# Nanobody mutations at the surface of a DUF6924 protein

The starting design is a 112-residue nanobody (VHH) with no reliably predicted position on its target, a DUF6924 domain-containing protein from Actinomycetes. All structures and effects on binding described here are computational judgments from a model of the interface, not measurements.

Target sequence: MDRLPEGSGAVVIRTDFTDERAWDQLRTYMDSYAPEGLLVDVRTVDDPRNQGMTTGQLRSLVPDRAEYPYLAVADSGTFASHLAARDRTLLVVDLDEEGPGEVFRAVASSLAEIDANLSLANTDFGDYVEGVGHDGVYRGLEGM

Starting design: EVQLVESGGGLVQAGGSLRLSCVASGITEGLYIAAWYRQPPGNERDWVATIRGSKINYADSVKGRFTVSRDNAKNTLYLQMNSLEPEDTATYYCWDLERGIWGQGTLVTVSS

The two are predicted to dock like this:
């Protein structure tokens, strides 16, 4: 399996390949992404060999030289419902090697906020886990 | 390979009860972050309940009637449904949020 790309910016890894149209819409949304005045350079990993990978397996794709505080994953939960791209959920995976390996699920429209705060260590990963809504999904500050 | 299989659906009269199971195979660590969803005939999939560790949240429409529990030794998530109403008629799905996996669903039909 190919390692994740090096460099800066958010990385979204695709692990469900059942709906190409929904994926194309999500990718197009993220390419034009500039919510709340934050610009994030989203890079996507669209490799069918990643179908169904676990969070532990996804961690093995991280290059030694790359500094990823988290990964975002477009998985079967991302495509389970007919939703606008901004409202589709991504799994956010904690890459802190000393941490408990937590995850949370967030709407795509919140990715720029999450990237900014986790990359600058402004917010602990655990704070996002505690900030999810009643349905287990983080929808950003306006959804809190 | 990890798979989720729901069971326990069937036909029940209004006011009745059913217990749904979601058995996870191919894992040893259980269903730590999981959810129940349902899809009424001809409608979109709706959230029912989410469990994260020991914390459980329910949709308002099912609070007080539905209870989620988990048996880590059996890698099984349960949904106990009491005081069933015709509007609870749906295909019920289990979702492993951490692994991004859905089950195939089990049909619940509540007759009046």
């Amino acid at each position: 399996m190919d390692r994740l790309p090096e460099g800066s910016g958010a990385v979204v890894i695709r692990t469900d390949f059942t709906d190409e149209r929904a994926w194309d819409q999500l990718r197009t949304y993220m390419d034009s992404y500039a919510p709340e005045g934050l610009l994030v350079d989203v890079r996507t990993v669209d490799d069918p060999r990643n179908q169904g990978m676990t969070t532990g397996q996804l961690r093995s794709l991280v290059p030694d030289r790359a500094e990823y505080p988290y990964l975002a994953v477009a998985d079967s939960g991302t495509f389970a419902s007919h939703l606008a791209a901004r409202d589709r959920t991504l799994l956010v995976v904690d890459l802190d090697e000393e941490g408990p390996g937590e995850v949370f699920r967030a709407v795509a429209s919140s990715l720029a906020e999450i990237d900014a705060n986790l990359s600058l260590a402004n917010t602990d990963f655990g704070d996002y886990v505690e900030g999810v809504g009643h349905d287990g999904v983080y929808r950003g500050l306006e959804g809190m | 390979e990890v798979q989720l299989v729901e069971s326990g659906g069937g036909l029940v009269q209004a006011g009745g009860s059913l217990r749904l199971s979601c058995v996870a195979s191919g894992i040893t660590e259980g269903l730590y972050i999981a959810a129940w969803y349902r899809q009424p005939p001809g409608n979109e999939r709706d959230w029912v309940a989410t469990i994260r560790g020991s914390k459980i949240n329910y949709a308002d429409s099912v609070k007080g009637r539905f209870t989620v529990s988990r048996d880590n030794a059996k890698n099984t998530l349960y949904l106990q449904m009491n005081s069933l109403e015709p509007e609870d008629t749906a295909t019920y799905y289990c979702w492993d949020l951490e692994r991004g996996i859905w089950g195939q669903g089990t049909l619940v039909t509540v007759s009046s």

Residues are numbered sequentially along each chain, not by an antibody convention. Each trial mutates the template, meaning the best design so far. Mutations always refer to the binder, and target residues are identified as such.

## The CDR loops and their target contacts

Trial 1 combines I56K in CDR2 with I101T in CDR3. Neither isoleucine has assignable contacts, since the starting placement is uncertain. In this model, I56K+I101T appears to leave the binder better at binding the target, and the variant becomes the template. The nanobody now has a defined position, with T101 grazing target S76 and K56 making no lasting contact. Both mutations replace a hydrophobic side chain with a polar one, which may suit exposed positions, but these sparse contacts do not explain the gain.

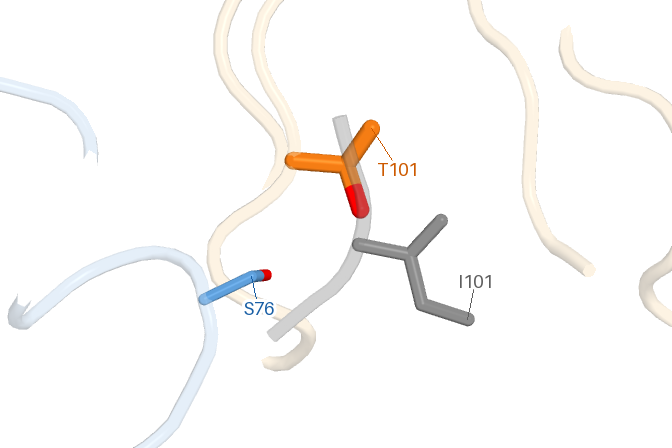
I101T beside target S76, with the old side chain in gray, the new one in orange and target residues in blue. In every panel, a dashed line is a polar contact in that particular model; the text follows the consensus of the predictions, so the two can differ.

Trial 2 tests I33Y+R52M. In CDR1, I33 only brushes target V103. In CDR2, R52 forms a salt bridge with target E102, hydrogen-bonds to the V103 backbone and lies against V129. Benchmarked against the template, the variant ranks far lower for predicted binding and is discarded. The model can no longer place it with confidence. Methionine supplies neither the charge nor the hydrogen-bond donors of arginine, a plausible cause, although the tyrosine's effect cannot be separated here.

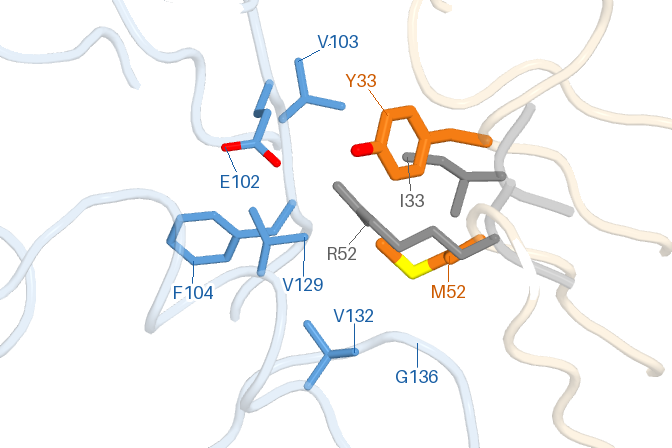
R52M and I33Y with target E102, V103, F104, V129, V132 and G136.

Trial 3, R52N+N57L, alters the same arginine together with N57, which rests against target H134. Relative to the template, the pair makes the predicted interaction much weaker. No dependable placement emerges. Asparagine is neutral and probably too short to reproduce the link to target E102, while leucine removes a polar group beside H134. Either could contribute.

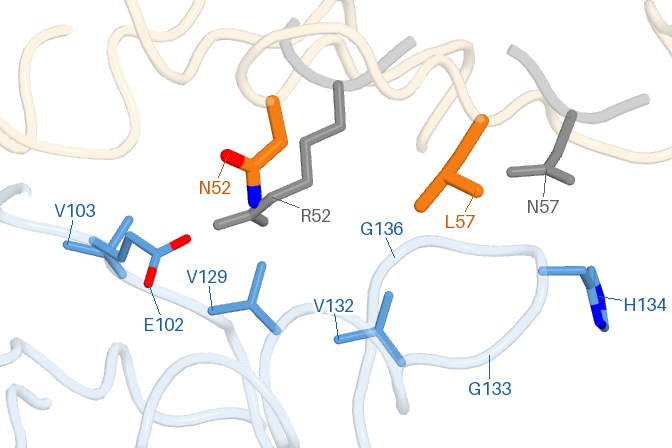
R52N and N57L with target E102, V103, V129, V132, G133, H134 and G136.

Trial 4 introduces I33L+G100S. I33 has only its slight contact with target V103, whereas G100 in CDR3 hydrogen-bonds through its backbone to target S76 and G77, both in a helix. According to the prediction, the variant binds far worse than the template. Its position is unresolved. Glycine permits close backbone approach and unusual torsion angles, so even serine might disturb this contact, though I33L may share the responsibility.

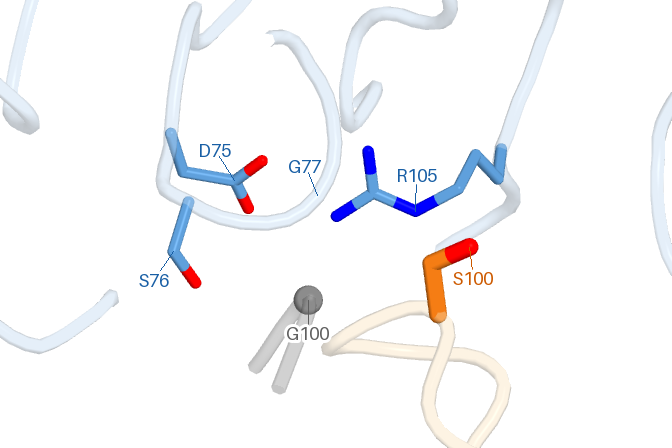
G100S with target D75, S76, G77 and R105.

Trial 5 is R52Y+R99E. R52 ties CDR2 to target E102, V103 and V129, and R99 makes a backbone hydrogen bond to target S76. In this model, the mutations appear to leave the binder much worse at binding, so the trial 1 design remains the template. The complex is again undefined. Tyrosine cannot form the salt bridge, and replacing both arginines, one with glutamate, may be unfavorable against an acidic target.

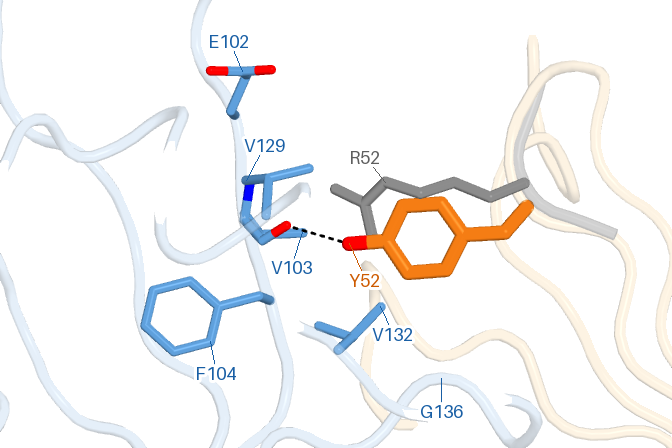
R52Y with target E102, V103, F104, V129, V132 and G136.

## CDR1 and the other binding loops

Trial 6 makes adjacent CDR1 mutations, I33Y+A34M. I33 skims target V103, and A34 has no persistent target contact. Benchmarked against the template, this variant ranks far higher for predicted binding and replaces it.

Y33 now lies against target V103, F104 and G136 and hydrogen-bonds to the backbone of R105 and G136. Its ring and hydroxyl appear well suited to bridging the target's V103–R105 strand and the neighboring loop. M34 stays clear of the target, though an indirect contribution is possible. The gain comes despite R52 losing target V129 and R99 losing its bond to target S76. I33Y also featured in trial 2, so the accompanying mutation evidently matters.

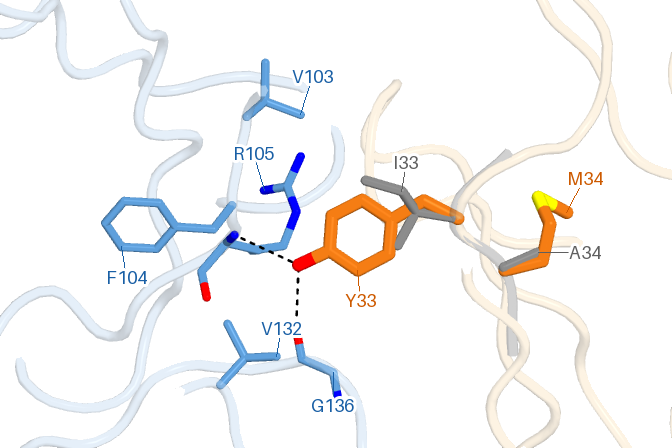
I33Y and A34M with target V103, F104, R105, V132 and G136.

Trial 7 tests N57D+G100A. N57 contacts target H134, and the G100 backbone bonds to target S76 and G77. Relative to the new template, the pair makes the computed interaction much weaker. The binder loses its defined placement. As with serine, an added side chain at position 100 may obstruct the approach to the helix, but the new negative charge near the target's H134–D135 loop is another candidate.

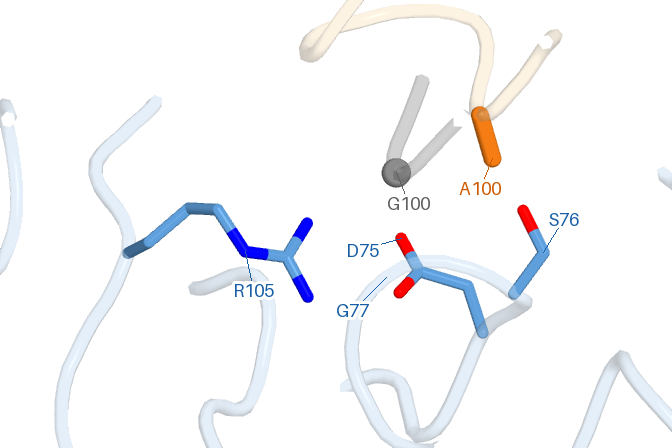
G100A with target D75, S76, G77 and R105.

Trial 8, Y33I+K56L, replaces the tyrosine spanning the target strand and G136, along with a lysine that has no stable contact. According to the prediction, the variant binds worse than the template and is not kept. I33 makes only a glancing contact with target V103, and L56 makes none that persists. Binder Y32 gains packing and a hydrogen bond with target E102, and R52 regains target V129. These additions apparently fall short of replacing what Y33 provided.

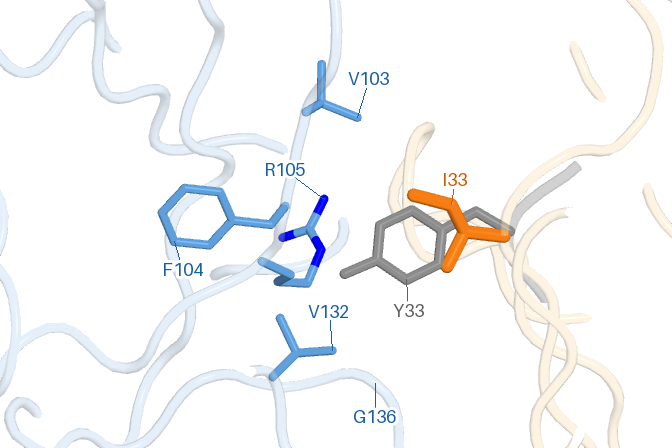
Y33I with target V103, F104, R105, V132 and G136.

Trial 9 pairs the same Y33I mutation with T101I, reverting a threonine that lightly contacts target S76. In this model, Y33I+T101I appears to leave the binder far worse at binding the target. Unlike the previous variant, it cannot be placed reliably. The comparison suggests that threonine suits position 101 better than isoleucine, although the two variants also differ at position 56.

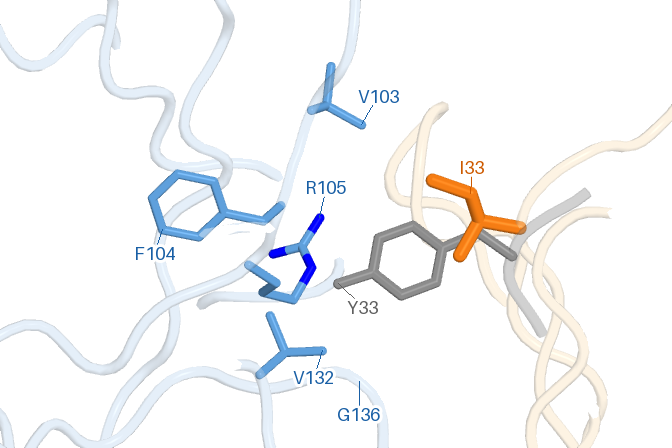
Y33I with target V103, F104, R105, V132 and G136.

Trial 10 is Y33F+K56I. It removes the hydroxyl from Y33, which bonds to the target backbone at R105 and G136, and restores isoleucine in place of the noncontacting K56. Benchmarked against the template, the variant ranks far lower for predicted binding, and the trial 6 design stands. F33 retains only packing with target G136, while I56 stays off the target. The hydroxyl probably helps hold the ring against the strand, though an indirect cost of K56I cannot be excluded.

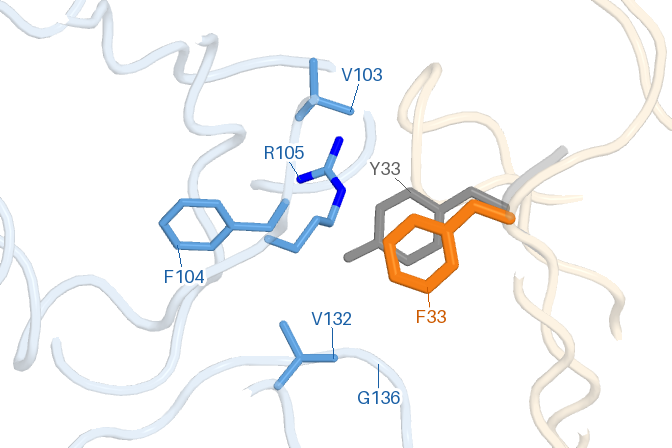
Y33F with target V103, F104, R105, V132 and G136.

## CDR2 and the target loop around H134

Trial 11 introduces T50L+R52N. T50 rests against target D135 and hydrogen-bonds to the backbone of H134 and D135. In this template, R52 retains only its hydrogen bond to the target V103 backbone. Relative to the template, the pair makes the predicted interaction stronger, and both mutations are carried forward.

L50 sits against target D135 and G136, and N52 just reaches target V132. Binder N57 gains a hydrogen bond to the target H134 backbone, and framework residues R45 and W102 come to rest against target H82. A small adjustment in fit may thus outweigh the lost hydrogen bonds, although neither mutation is isolated. The contrast with R52N in trial 3 could reflect the retained N57, the new L50, or less reliance on arginine once Y33 is present.

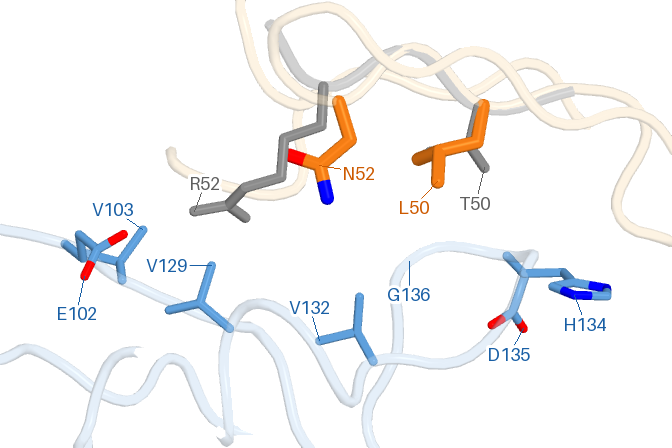
T50L and R52N with target E102, V103, V129, V132, H134, D135 and G136.

## The target strand around R105 and its surroundings

Trial 12 tests Y33R+L97H. Y33 now lies along target V103, F104, R105 and G136, keeping its hydrogen bonds to the backbone. L97 in CDR3 contacts target G136 and bonds through its own backbone to target R105. According to the prediction, the variant binds far worse than the template. The model finds no consistent position for it. A flexible cation probably substitutes poorly for the ring near target R105, and histidine may disrupt the leucine's packing.

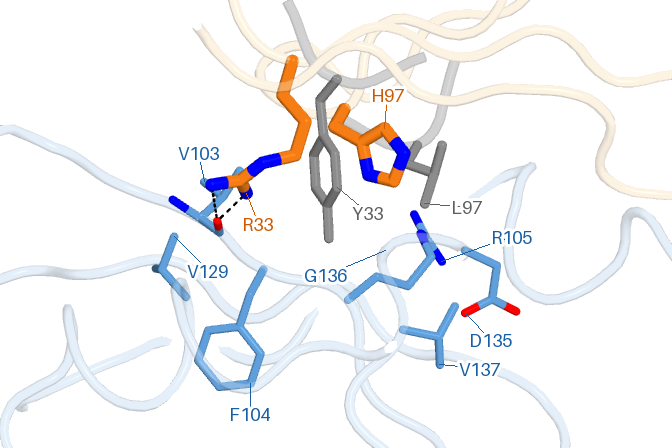
Y33R and L97H with target V103, F104, R105, V129, D135, G136 and V137.

Trial 13, Y33F+L50I, makes conservative changes to the tyrosine on the target strand and the leucine against target D135 and G136. In this model, they appear to leave the binder much worse at binding. The nanobody shifts, leaving F33 against target V103 alone and I50 without a lasting contact. Binder R45, W95 and L97 lose their packing with target H82, V137 and G136, respectively. The missing hydroxyl is again a likely factor, and isoleucine's branching near the backbone may also fit poorly.

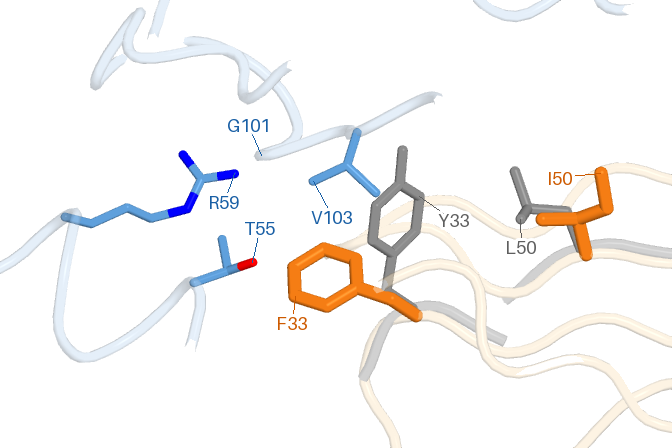
Y33F and L50I with target T55, R59, G101 and V103, showing the old binder laid onto the new pose.

Trial 14 combines Y33R with R99G. Y33 bridges the target strand and loop, while R99 only grazes target D75, S76 and R105. Benchmarked against the template, the variant ranks far lower for predicted binding. Its placement is uncertain. With so little direct contact at position 99, losing tyrosine is the more obvious explanation, although glycine could also loosen CDR3.

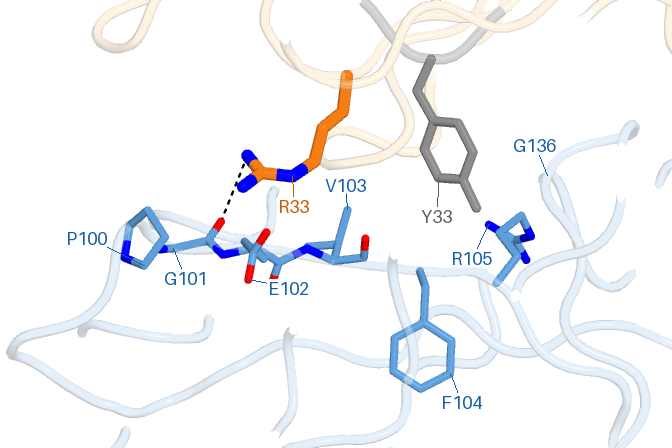
Y33R with target P100, G101, E102, V103, F104, R105 and G136.

Trial 15 is Y33N+G100I, changing the tyrosine at the target strand and the glycine bonded to target S76 and G77. Relative to the template, the pair makes the modelled interaction much weaker. No credible complex results. Asparagine can form hydrogen bonds but lacks tyrosine's reach and ring surface, and isoleucine would probably crowd the helix.

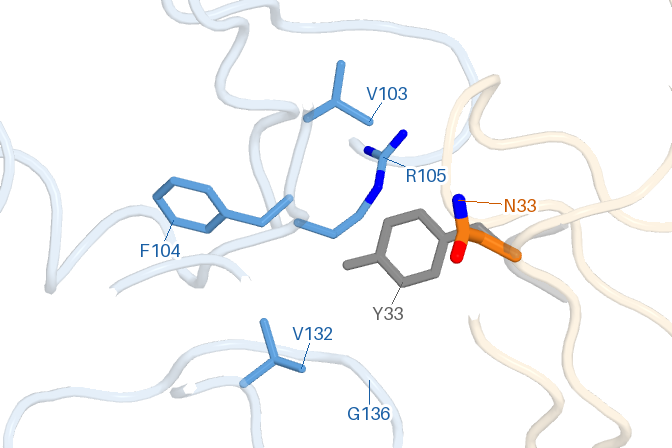
Y33N with target V103, F104, R105, V132 and G136, showing the variant laid onto the earlier design's pose.

## The interface as a whole

The best design is the trial 11 variant, carrying I33Y+A34M+T50L+R52N+I56K+I101T. Its interface is confidently predicted, and it ranks far above the start for computed binding.

Final design: EVQLVESGGGLVQAGGSLRLSCVASGITEGLYYMAWYRQPPGNERDWVALINGSKKNYADSVKGRFTVSRDNAKNTLYLQMNSLEPEDTATYYCWDLERGTWGQGTLVTVSS

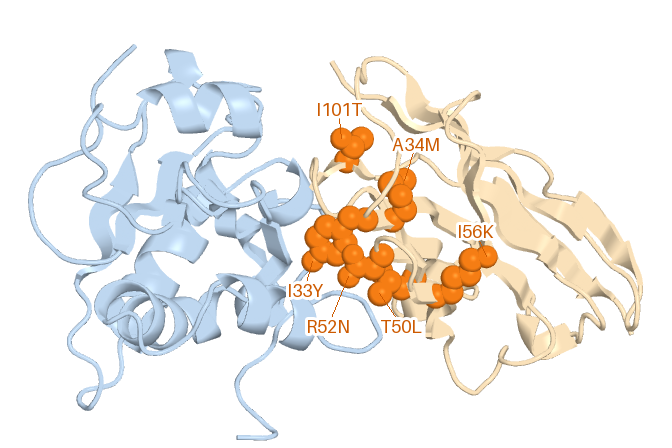
The final complex, with the target in pale blue, the binder in pale orange and side chains that differ from the start as orange spheres.

The predictions favor a binder that spans the target's V103–R105 strand and H134–V137 loop. Tyrosine at position 33 appears central, offering a ring for packing and a hydroxyl for exposed backbone. Along the target loop, the favored design has hydrophobic L50 and L97 and a hydrogen-bonding N57. Binder W47, W95 and E98 add packing across this surface, and R45 and W102 extend it to target H82, although these residues are never varied. At the target's S76–G77 helix, the predictions favor glycine at position 100 and, more tentatively, a small polar threonine at 101. M34 and K56 are retained without a direct role at the interface.

The changes to avoid are replacing Y33, even with phenylalanine, and adding a side chain at position 100. Both consistently accompany poorer predicted binding, though always alongside a second mutation. Position 52 appears to depend on context: the predictions favor arginine in the early template but accommodate asparagine in the design that also has Y33, M34 and L50.